# Side-chain chemistry at a nanobody interface with FliT

A helical surface that mixes hydrocarbon with amides and charged groups poses a double problem: a binder must cover the nonpolar patches while replacing the hydrogen bonds that polar groups lose when water is displaced. The site considered here, on the flagellar protein FliT from an unclassified Marinomonas, spans two helical segments and their connecting loop. All structures and binding effects described here are computed, and none is measured.

Target sequence: MEYHQALEDITLQINAAIEQSDIPLVLSLCQQGVKLVKDNEPAKPEDLDVLNAFQQSHTKAQLLVTKARDKLKGALSKSKHARKSIKQYKGISSNV

Starting nanobody (VHH): EVQLVESGGGLVQPGGSLRLSCVGSGRTDDIFASGWYRQAPGQEPEFLARILPFDVTRYADSVKGRFTISRDLAKSTVYLQMDYLKPEDTAVYYCNAILRRNLRDAWGQGTQVTVSS

Predicted complex (target, then binder):
């Protein structure tokens, strides 16, 4: 109910989703958490602690997403390279 | 080991504008939130504005609509745009940071703003 508890709950869910590498869920939870933060303001010192913890989990989530995107880019580059090599081996250049 | 240095203060006429800057140095990745306070002679310090993670901003009622806090994370710099300045805005303006470790405050040395004819 309170901002403090709601943000703490979302932070726990983000951490669990990170452990499972559930990228869509991580992104959705991060968006929900940011909306919660923007719709409210911390009024108490303990609210700052929870906001700090959420930001740390959000940062870990962004790193996970970035690593997933980098792996995808790498896989796509290898796929283009493999196709290009096959075409060249058969006398066909790859298409841009 | 966070150091904060304010600049941009000075003398301005009523109705004028000033833009204050606060440059952070040292372990600026330890900065959780940034803000501005002011203190006039013989007065208690007054909170003005704060910028929190995700660019959430908060303003004191006395300056809402006239002052705008913003930041440039790449330059480790926080700004306070002050518009429609009044003589009662005359004060020393301090940059503040809340540090991620144990949520302690760091303070700049202050910059004088004087609003007078």
């Amino acid at each position: 109910m309170e901002y403090h508890q709601a943000l703490e709950d979302i932070t726990l869910q983000i951490n669990a989703a990170i452990e499972q590498s559930d990228i869509p869920l991580v992104l959705s939870l991060c968006q929900q958490g940011v909306k919660l933060v923007k719709d409210n303001e911390p009024a108490k010192p303990e609210d700052l602690d929870v906001l700090n913890a959420f930001q740390q989990s959000h940062t870990k989530a962004q790193l996970l997403v970035t690593k997933a995107r980098d792996k995808l880019k790498g896989a796509l580059s290898k796929s283009k390279h493999a196709r290009k090599s096959i075409k060249q081996y058969k006398g066909i250049s790859s298409n841009v | 080991e966070v150091q904060l240095v304010e600049s941009g203060g000075g003398l301005v006429q009523p109705g004028g504008s000033l833009r204050l800057s606060c440059v952070g140095s040292g372990r600026t990745d330890d900065i959780f939130a940034s803000g501005w306070y002011r203190q006039a002679p013989g007065q208690e310090p007054e909170f003005l504005a704060r910028i929190l993670p995700f660019d959430v901003t908060r303003y004191a009622d006395s300056v809402k609509g006239r002052f705008t806090i913003s930041r440039d994370l790449a330059k480790s710099t926080v700004y306070l745009q002050m518009d429609y300045l009044k003589p009662e805005d005359t004060a020393v303006y301090y940059c503040n940071a809340i540090l991620r470790r144990n949520l302690r405050d760091a303070w700049g040395q202050g910059t004088q703003v004087t609003v007078s004819s």

Numbering is sequential along each chain and follows no antibody scheme. In the starting model, binder F32 in CDR1 rests against target L48, L51 and N52. In CDR2, binder L52 meets target P42 and L51, binder P53 meets target L51 and Q55, and binder F54 lies among target V34, F54, Q55 and H58. Binder V56 covers target V37 and K38, while binder R58 reaches the connecting loop. In CDR3, binder R100 hydrogen-bonds to target N52 and Q55, and binder L103 contacts target L48 and D49.

Every mutation is in the binder. Each variant is built from and compared with the baseline, the best design so far.

## CDR2 and its flanking contacts

L52F/F54V/I98K ranks far worse than the starting baseline. The variant enlarges the leucine beside target P42 and L51, removes the ring facing target F54 and H58, and introduces a charge near target L48. Each could disturb nonpolar packing, but the complex cannot be modelled reliably and the effects cannot be separated.

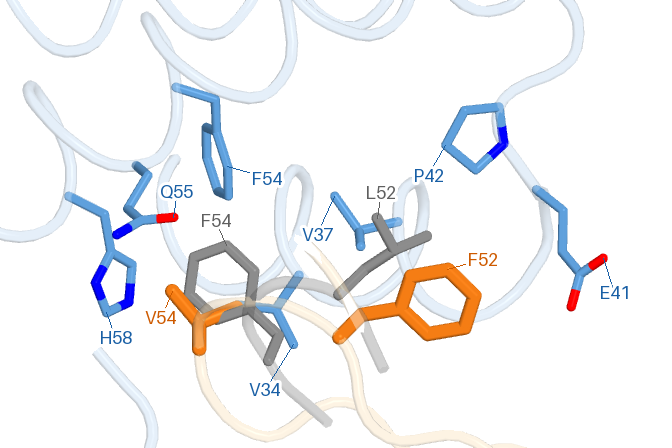
F54V and L52F near target V34, P42, F54 and H58, with old side chains in gray, new ones in orange and target residues in blue. Only one of the repeated predictions is pictured each time, with dashes for its possible hydrogen bonds; only those that persist from model to model count as bonds in the text.

R58K/R100G is predicted to diminish binding sharply. In the baseline, binder R58 hydrogen-bonds to the backbone of target P42, and binder R100 to target N52 and Q55. Lysine offers less hydrogen-bonding versatility than arginine, and glycine has no side chain. Lost polar contacts are a plausible cause, although the variant's placement is uncertain.

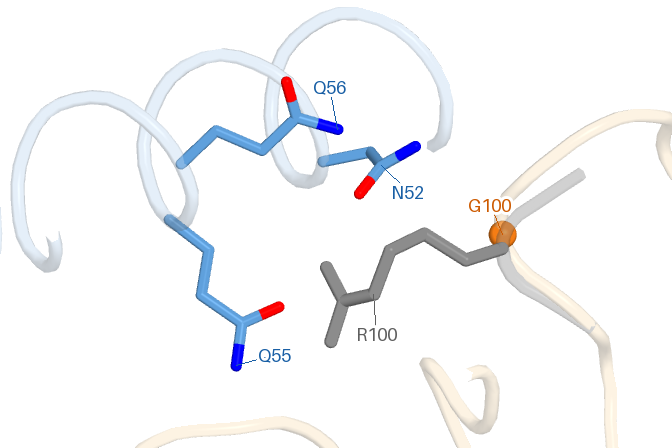
R100G near target N52, Q55 and Q56, with the variant laid onto the baseline pose.

The calculation strongly disfavors F32Y/L52G/F54W. A hydroxyl is added to the ring beside target L48 and L51, the side chain covering target P42 disappears, and a larger indole must fit near target V34 and H58. No dependable arrangement emerges, so cavity formation and crowding remain conjectures.

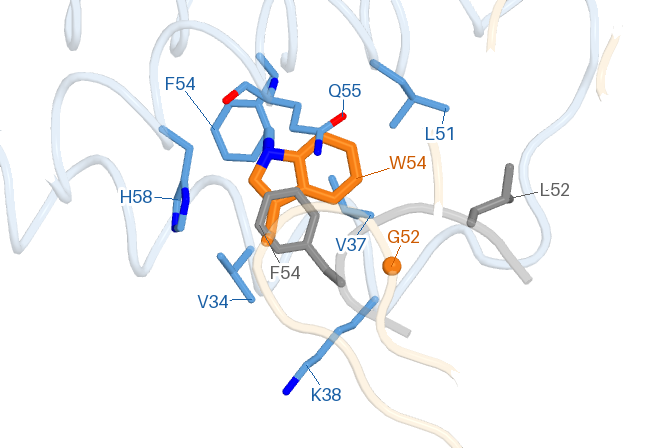
F54W and L52G with target V34, V37, L51, F54 and H58.

## CDR3 and CDR1

D29S/L103W is expected to help and becomes the baseline. Binder W103 keeps the leucine's contacts with target L48 and D49, extends to N52 and hydrogen-bonds to D49. An indole combines a broad nonpolar face with an NH donor, which seems suited to this mixed patch. Binder position 29 has no persistent target contact before or after, but its contribution cannot be excluded.

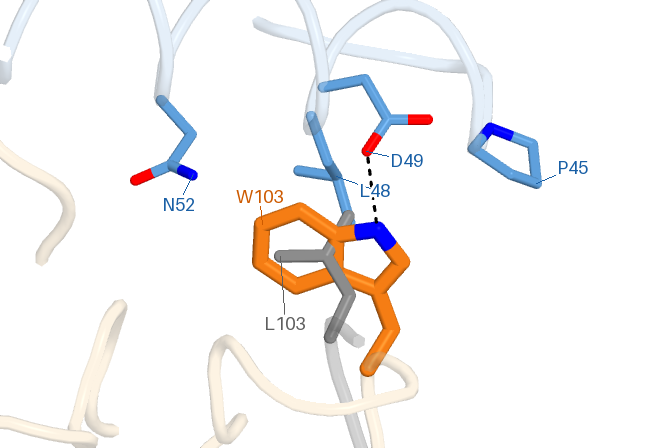
L103W beside target P45, L48, D49 and N52.

A33V/N102G is predicted to boost binding, and both mutations are carried forward. Neither position steadily touches the target in either model, so direct contacts do not explain the gain. Elsewhere, binder R50 gains a salt bridge to target E41, binder R58 gains a hydrogen bond to the backbone of target V37, and binder F54 exchanges contact with target L51 for V37. The mutations may act by adjusting how the loops sit.

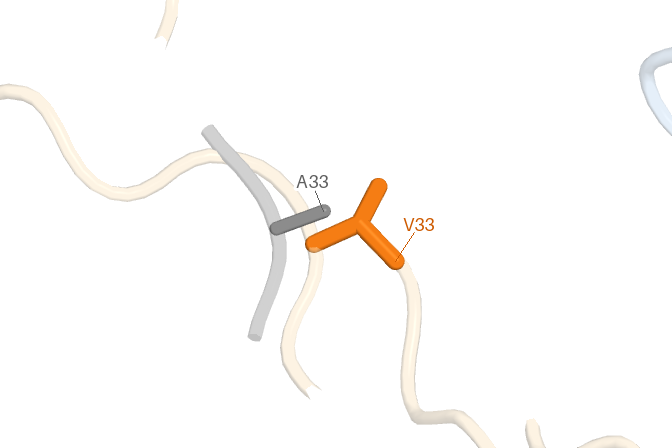
A33V, with no target residue close enough to be drawn.

## The nonpolar patches and the connecting loop

F32L/L52V ranks far below this baseline. Binder L32 retains target N52 but loses the phenylalanine's contacts with L48 and L51. Binder V52 gives up target P42 and only grazes V37 and L51, while binder R58 loses its hydrogen bond to the backbone of target K38. In this background, the smaller side chains appear to leave the interface underfilled.

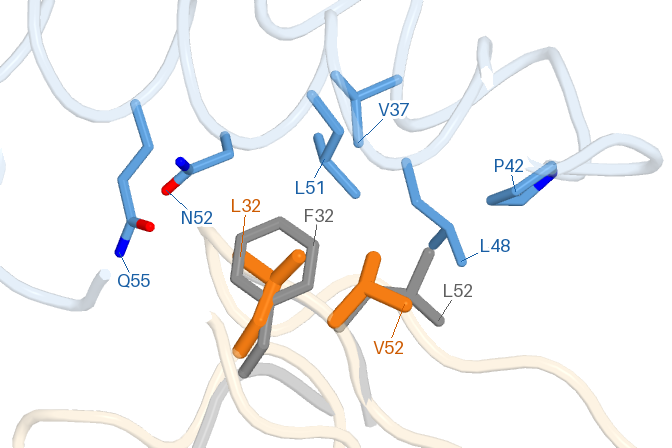
F32L and L52V with target V37, P42, L48, L51 and N52.

R50Y/F54H is expected to hurt considerably. Tyrosine lacks the charge that pairs with target E41, and histidine offers a smaller, more polar ring to target V34, V37 and F54. Either change could matter, and the model yields no trustworthy binding geometry to distinguish them.

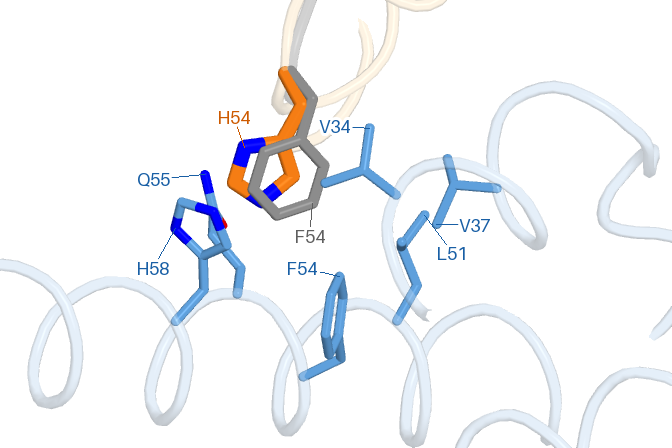
F54H near target V34, V37, F54 and H58, superimposed on the baseline pose.

F32Y/R58G is predicted to be very harmful. In the baseline, binder R58 hydrogen-bonds to the backbone of target V37, K38 and N40 and forms a salt bridge with E41. Glycine cannot reproduce this side-chain network, and tyrosine may place a hydroxyl awkwardly near target L48 and L51. The variant's own contacts are unresolved.

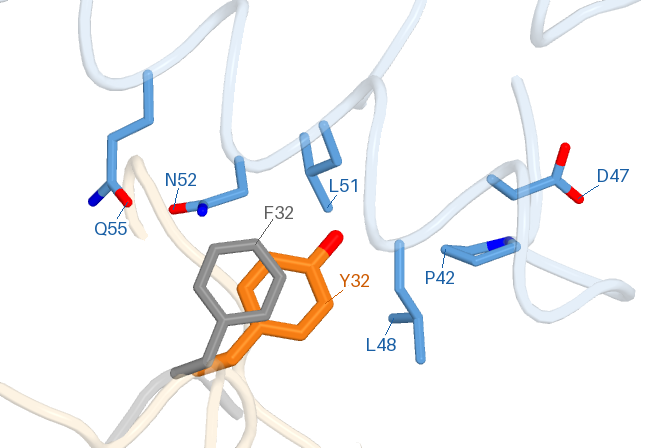
F32Y near target L48, L51 and N52, overlaid on the baseline pose.

With R50K/F54A, the design again ranks far worse. Lysine preserves the positive charge available to target E41, although with shorter reach, whereas alanine removes the whole ring lying against target V34, V37, F54, Q55 and H58. Ring loss is the more drastic chemical change, but the pair is tested together and gives no reliable complex.

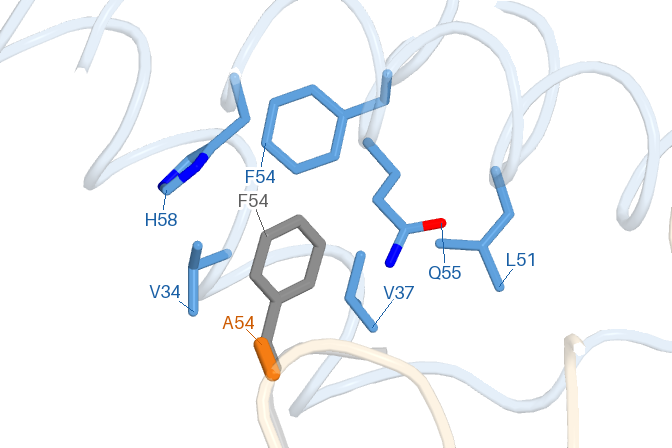
F54A placed on the baseline pose, with target V34, V37, F54 and H58.

## Contacts along the helix from target L48 to H58

F32L/L52V/W103F is favored by the calculation and becomes the baseline. Binder L32 contacts target L51 and N52 but gives up L48, and binder V52 keeps target P42. Binder F103 still covers target L48, D49 and N52, without the indole's hydrogen bond. Target E41 loses its salt bridge with binder R50 and its packing against binder R58.

This variant differs from the strongly disfavored F32L/L52V only by W103F, which therefore accounts for the reversal in that background. A smaller ring may let the shortened side chains settle against the target. Whether W103F would help alone is untested.

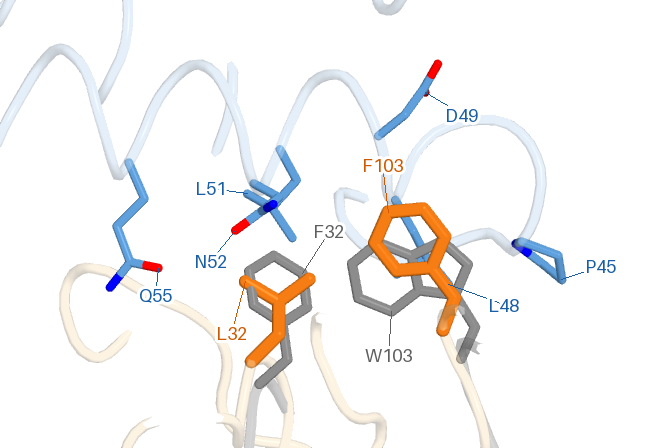
W103F and F32L beside target L48, D49, L51 and N52.

L32F/V52Y/F103L is predicted to diminish binding greatly. Binder F32 regains target L48, and binder Y52 reaches target L48 and L51 as well as P42. However, binder L103 has no lasting target contact, and binder R58, despite renewed packing against target E41, loses its hydrogen bonds to the backbone of target V37, K38 and N40. Added central bulk may displace the contacts on either side.

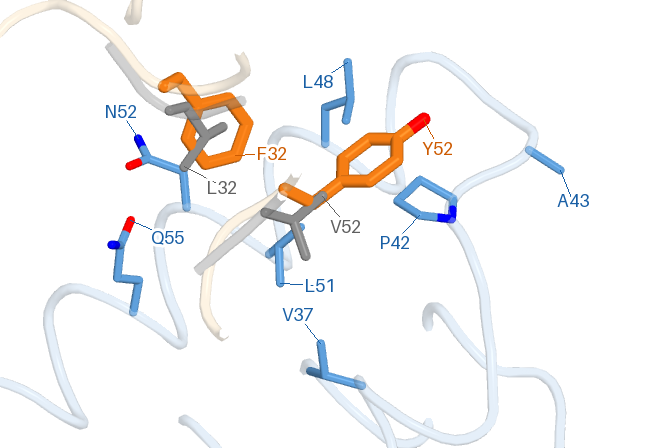
L32F and V52Y with target P42, L48, L51 and N52.

P53H/F54V is strongly disfavored. Binder P53 normally lies against target L51 and Q55, and its ring restricts the backbone just before binder F54. Histidine would relax that restraint, while valine offers much less surface to the patch around target F54. Both explanations are tentative, since the binder cannot be placed with confidence.

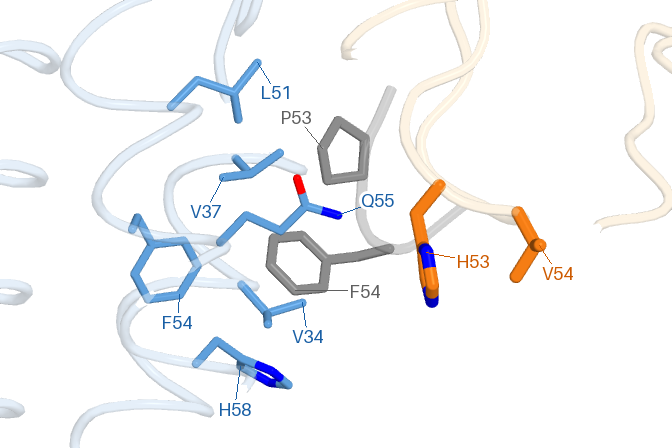
F54V and P53H laid onto the baseline pose, near target V34, L51, F54, Q55 and H58.

V52M/F103Y is expected to hurt substantially. Methionine contacts target P42 as valine does. Tyrosine keeps target L48 and D49 and adds a hydrogen bond to D49, but loses N52, while binder L32 gains target L48. These modest shifts do not readily explain so large a decline, and they show that an added hydrogen bond does not guarantee a better ranking.

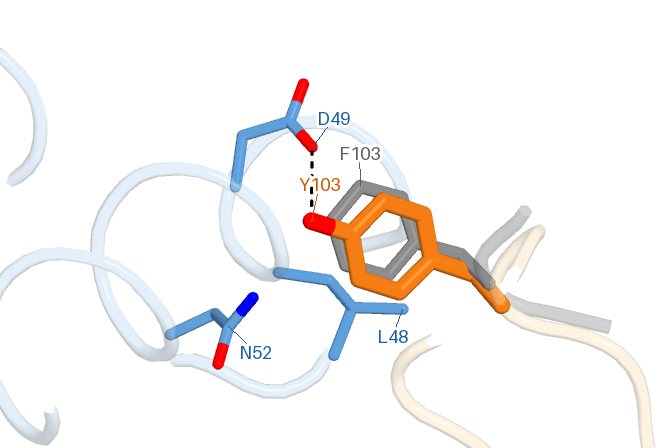
F103Y beside target L48, D49 and N52.

The calculation ranks R50E/F103V far below the baseline. Binder R50 now only brushes target E41 and A43, but glutamate there could repel target E41. Valine is also probably too short to span target L48, D49 and N52 as phenylalanine does. No well-defined complex is available to check either idea.

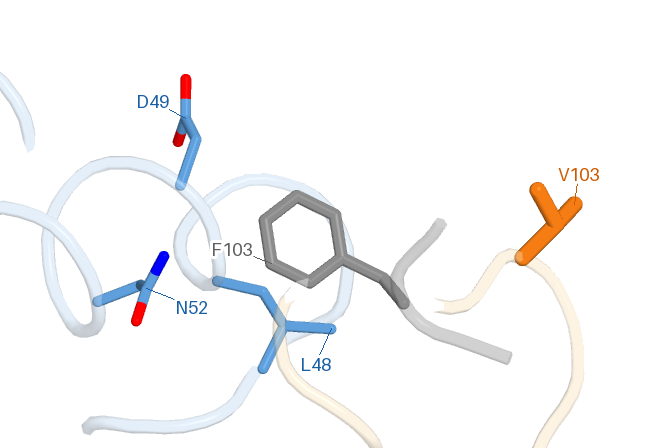
F103V near target L48, D49 and N52, superimposed on the baseline pose.

L32F/V33A, which restores two starting residues, is predicted to be markedly harmful. Binder F32 adds target L48 and binder V52 adds target L51, but alanine loses the contact that binder V33 makes with target A43 in this baseline. Binder P53 also leaves target L51, and binder R58 loses hydrogen bonds to the backbone of target V37 and K38. Extra central packing again appears to come at the expense of neighboring contacts.

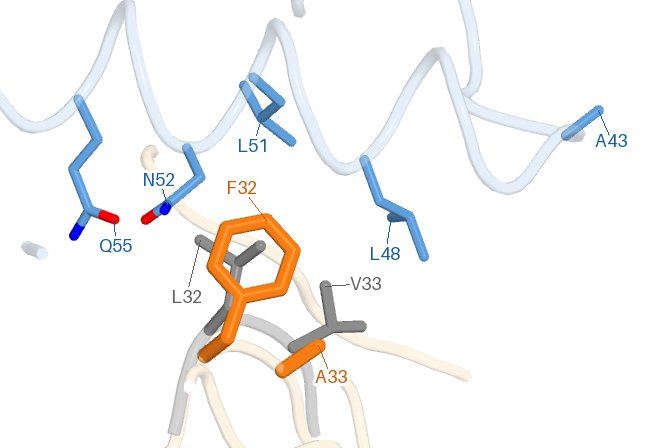
L32F and V33A with target A43, L48, L51 and N52.

F54L/F103L ranks far worse and is not retained. Both positions stay hydrophobic, but leucine lacks the broad, flat faces that the baseline presents to target F54 and H58 on one side and target L48 and N52 on the other. The binding geometry is uncertain, yet the result suggests that hydrophobicity alone is insufficient in at least one of these positions.

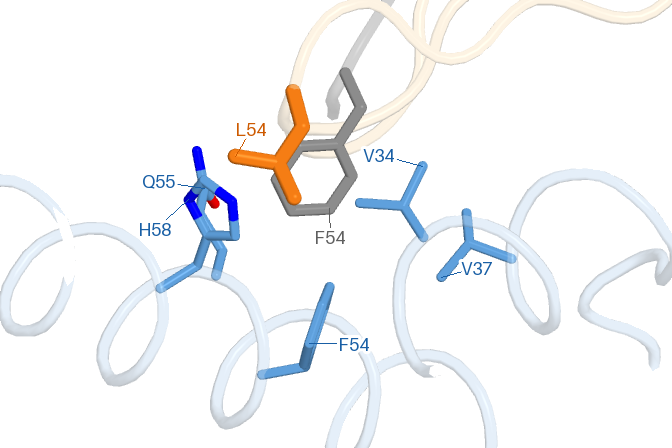
F54L among target V34, V37, F54, Q55 and H58.

## What the FliT surface wants from a binder

The best design overall carries D29S/F32L/A33V/L52V/N102G/L103F. It ranks far better than the start, and its interface is predicted with confidence.

Final sequence: EVQLVESGGGLVQPGGSLRLSCVGSGRTSDILVSGWYRQAPGQEPEFLARIVPFDVTRYADSVKGRFTISRDLAKSTVYLQMDYLKPEDTAVYYCNAILRRGFRDAWGQGTQVTVSS

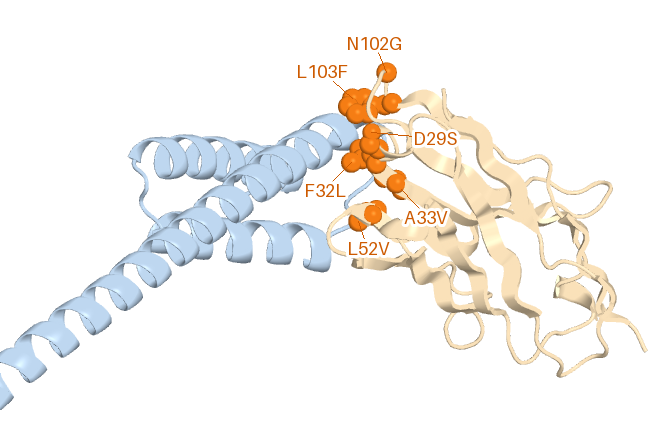
The whole final complex, with the target in pale blue, the binder in pale orange and side chains that differ from the start as orange spheres.

The predictions favor a phenylalanine at each end of the contacted helix: binder F54 against target V34, V37, F54, Q55 and H58, and binder F103 against target L48, D49 and N52. Every variant replacing binder F54 ranks far worse, although each carries other mutations too. Between the rings, compact nonpolar residues are favored, with binder L32 and P53 on target L51, binder V52 on target P42 and binder V33 on target A43. The binder's L32/V52 pair is favored alongside F103 but not W103, so these sizes need to be chosen together. Binder V56 and I98 extend the nonpolar cover to target V37 and L48, respectively.

For the polar groups, the models favor keeping arginines. Binder R58 engages the backbone of target V37, K38 and N40 and the charge of E41, while binder R100 hydrogen-bonds to target N52 and Q55. The predictions argue against combinations that strip away these arginines, trade the rings for smaller aliphatic groups, put an acid near target E41, or add central bulk at the cost of the backbone hydrogen bonds made by binder R58.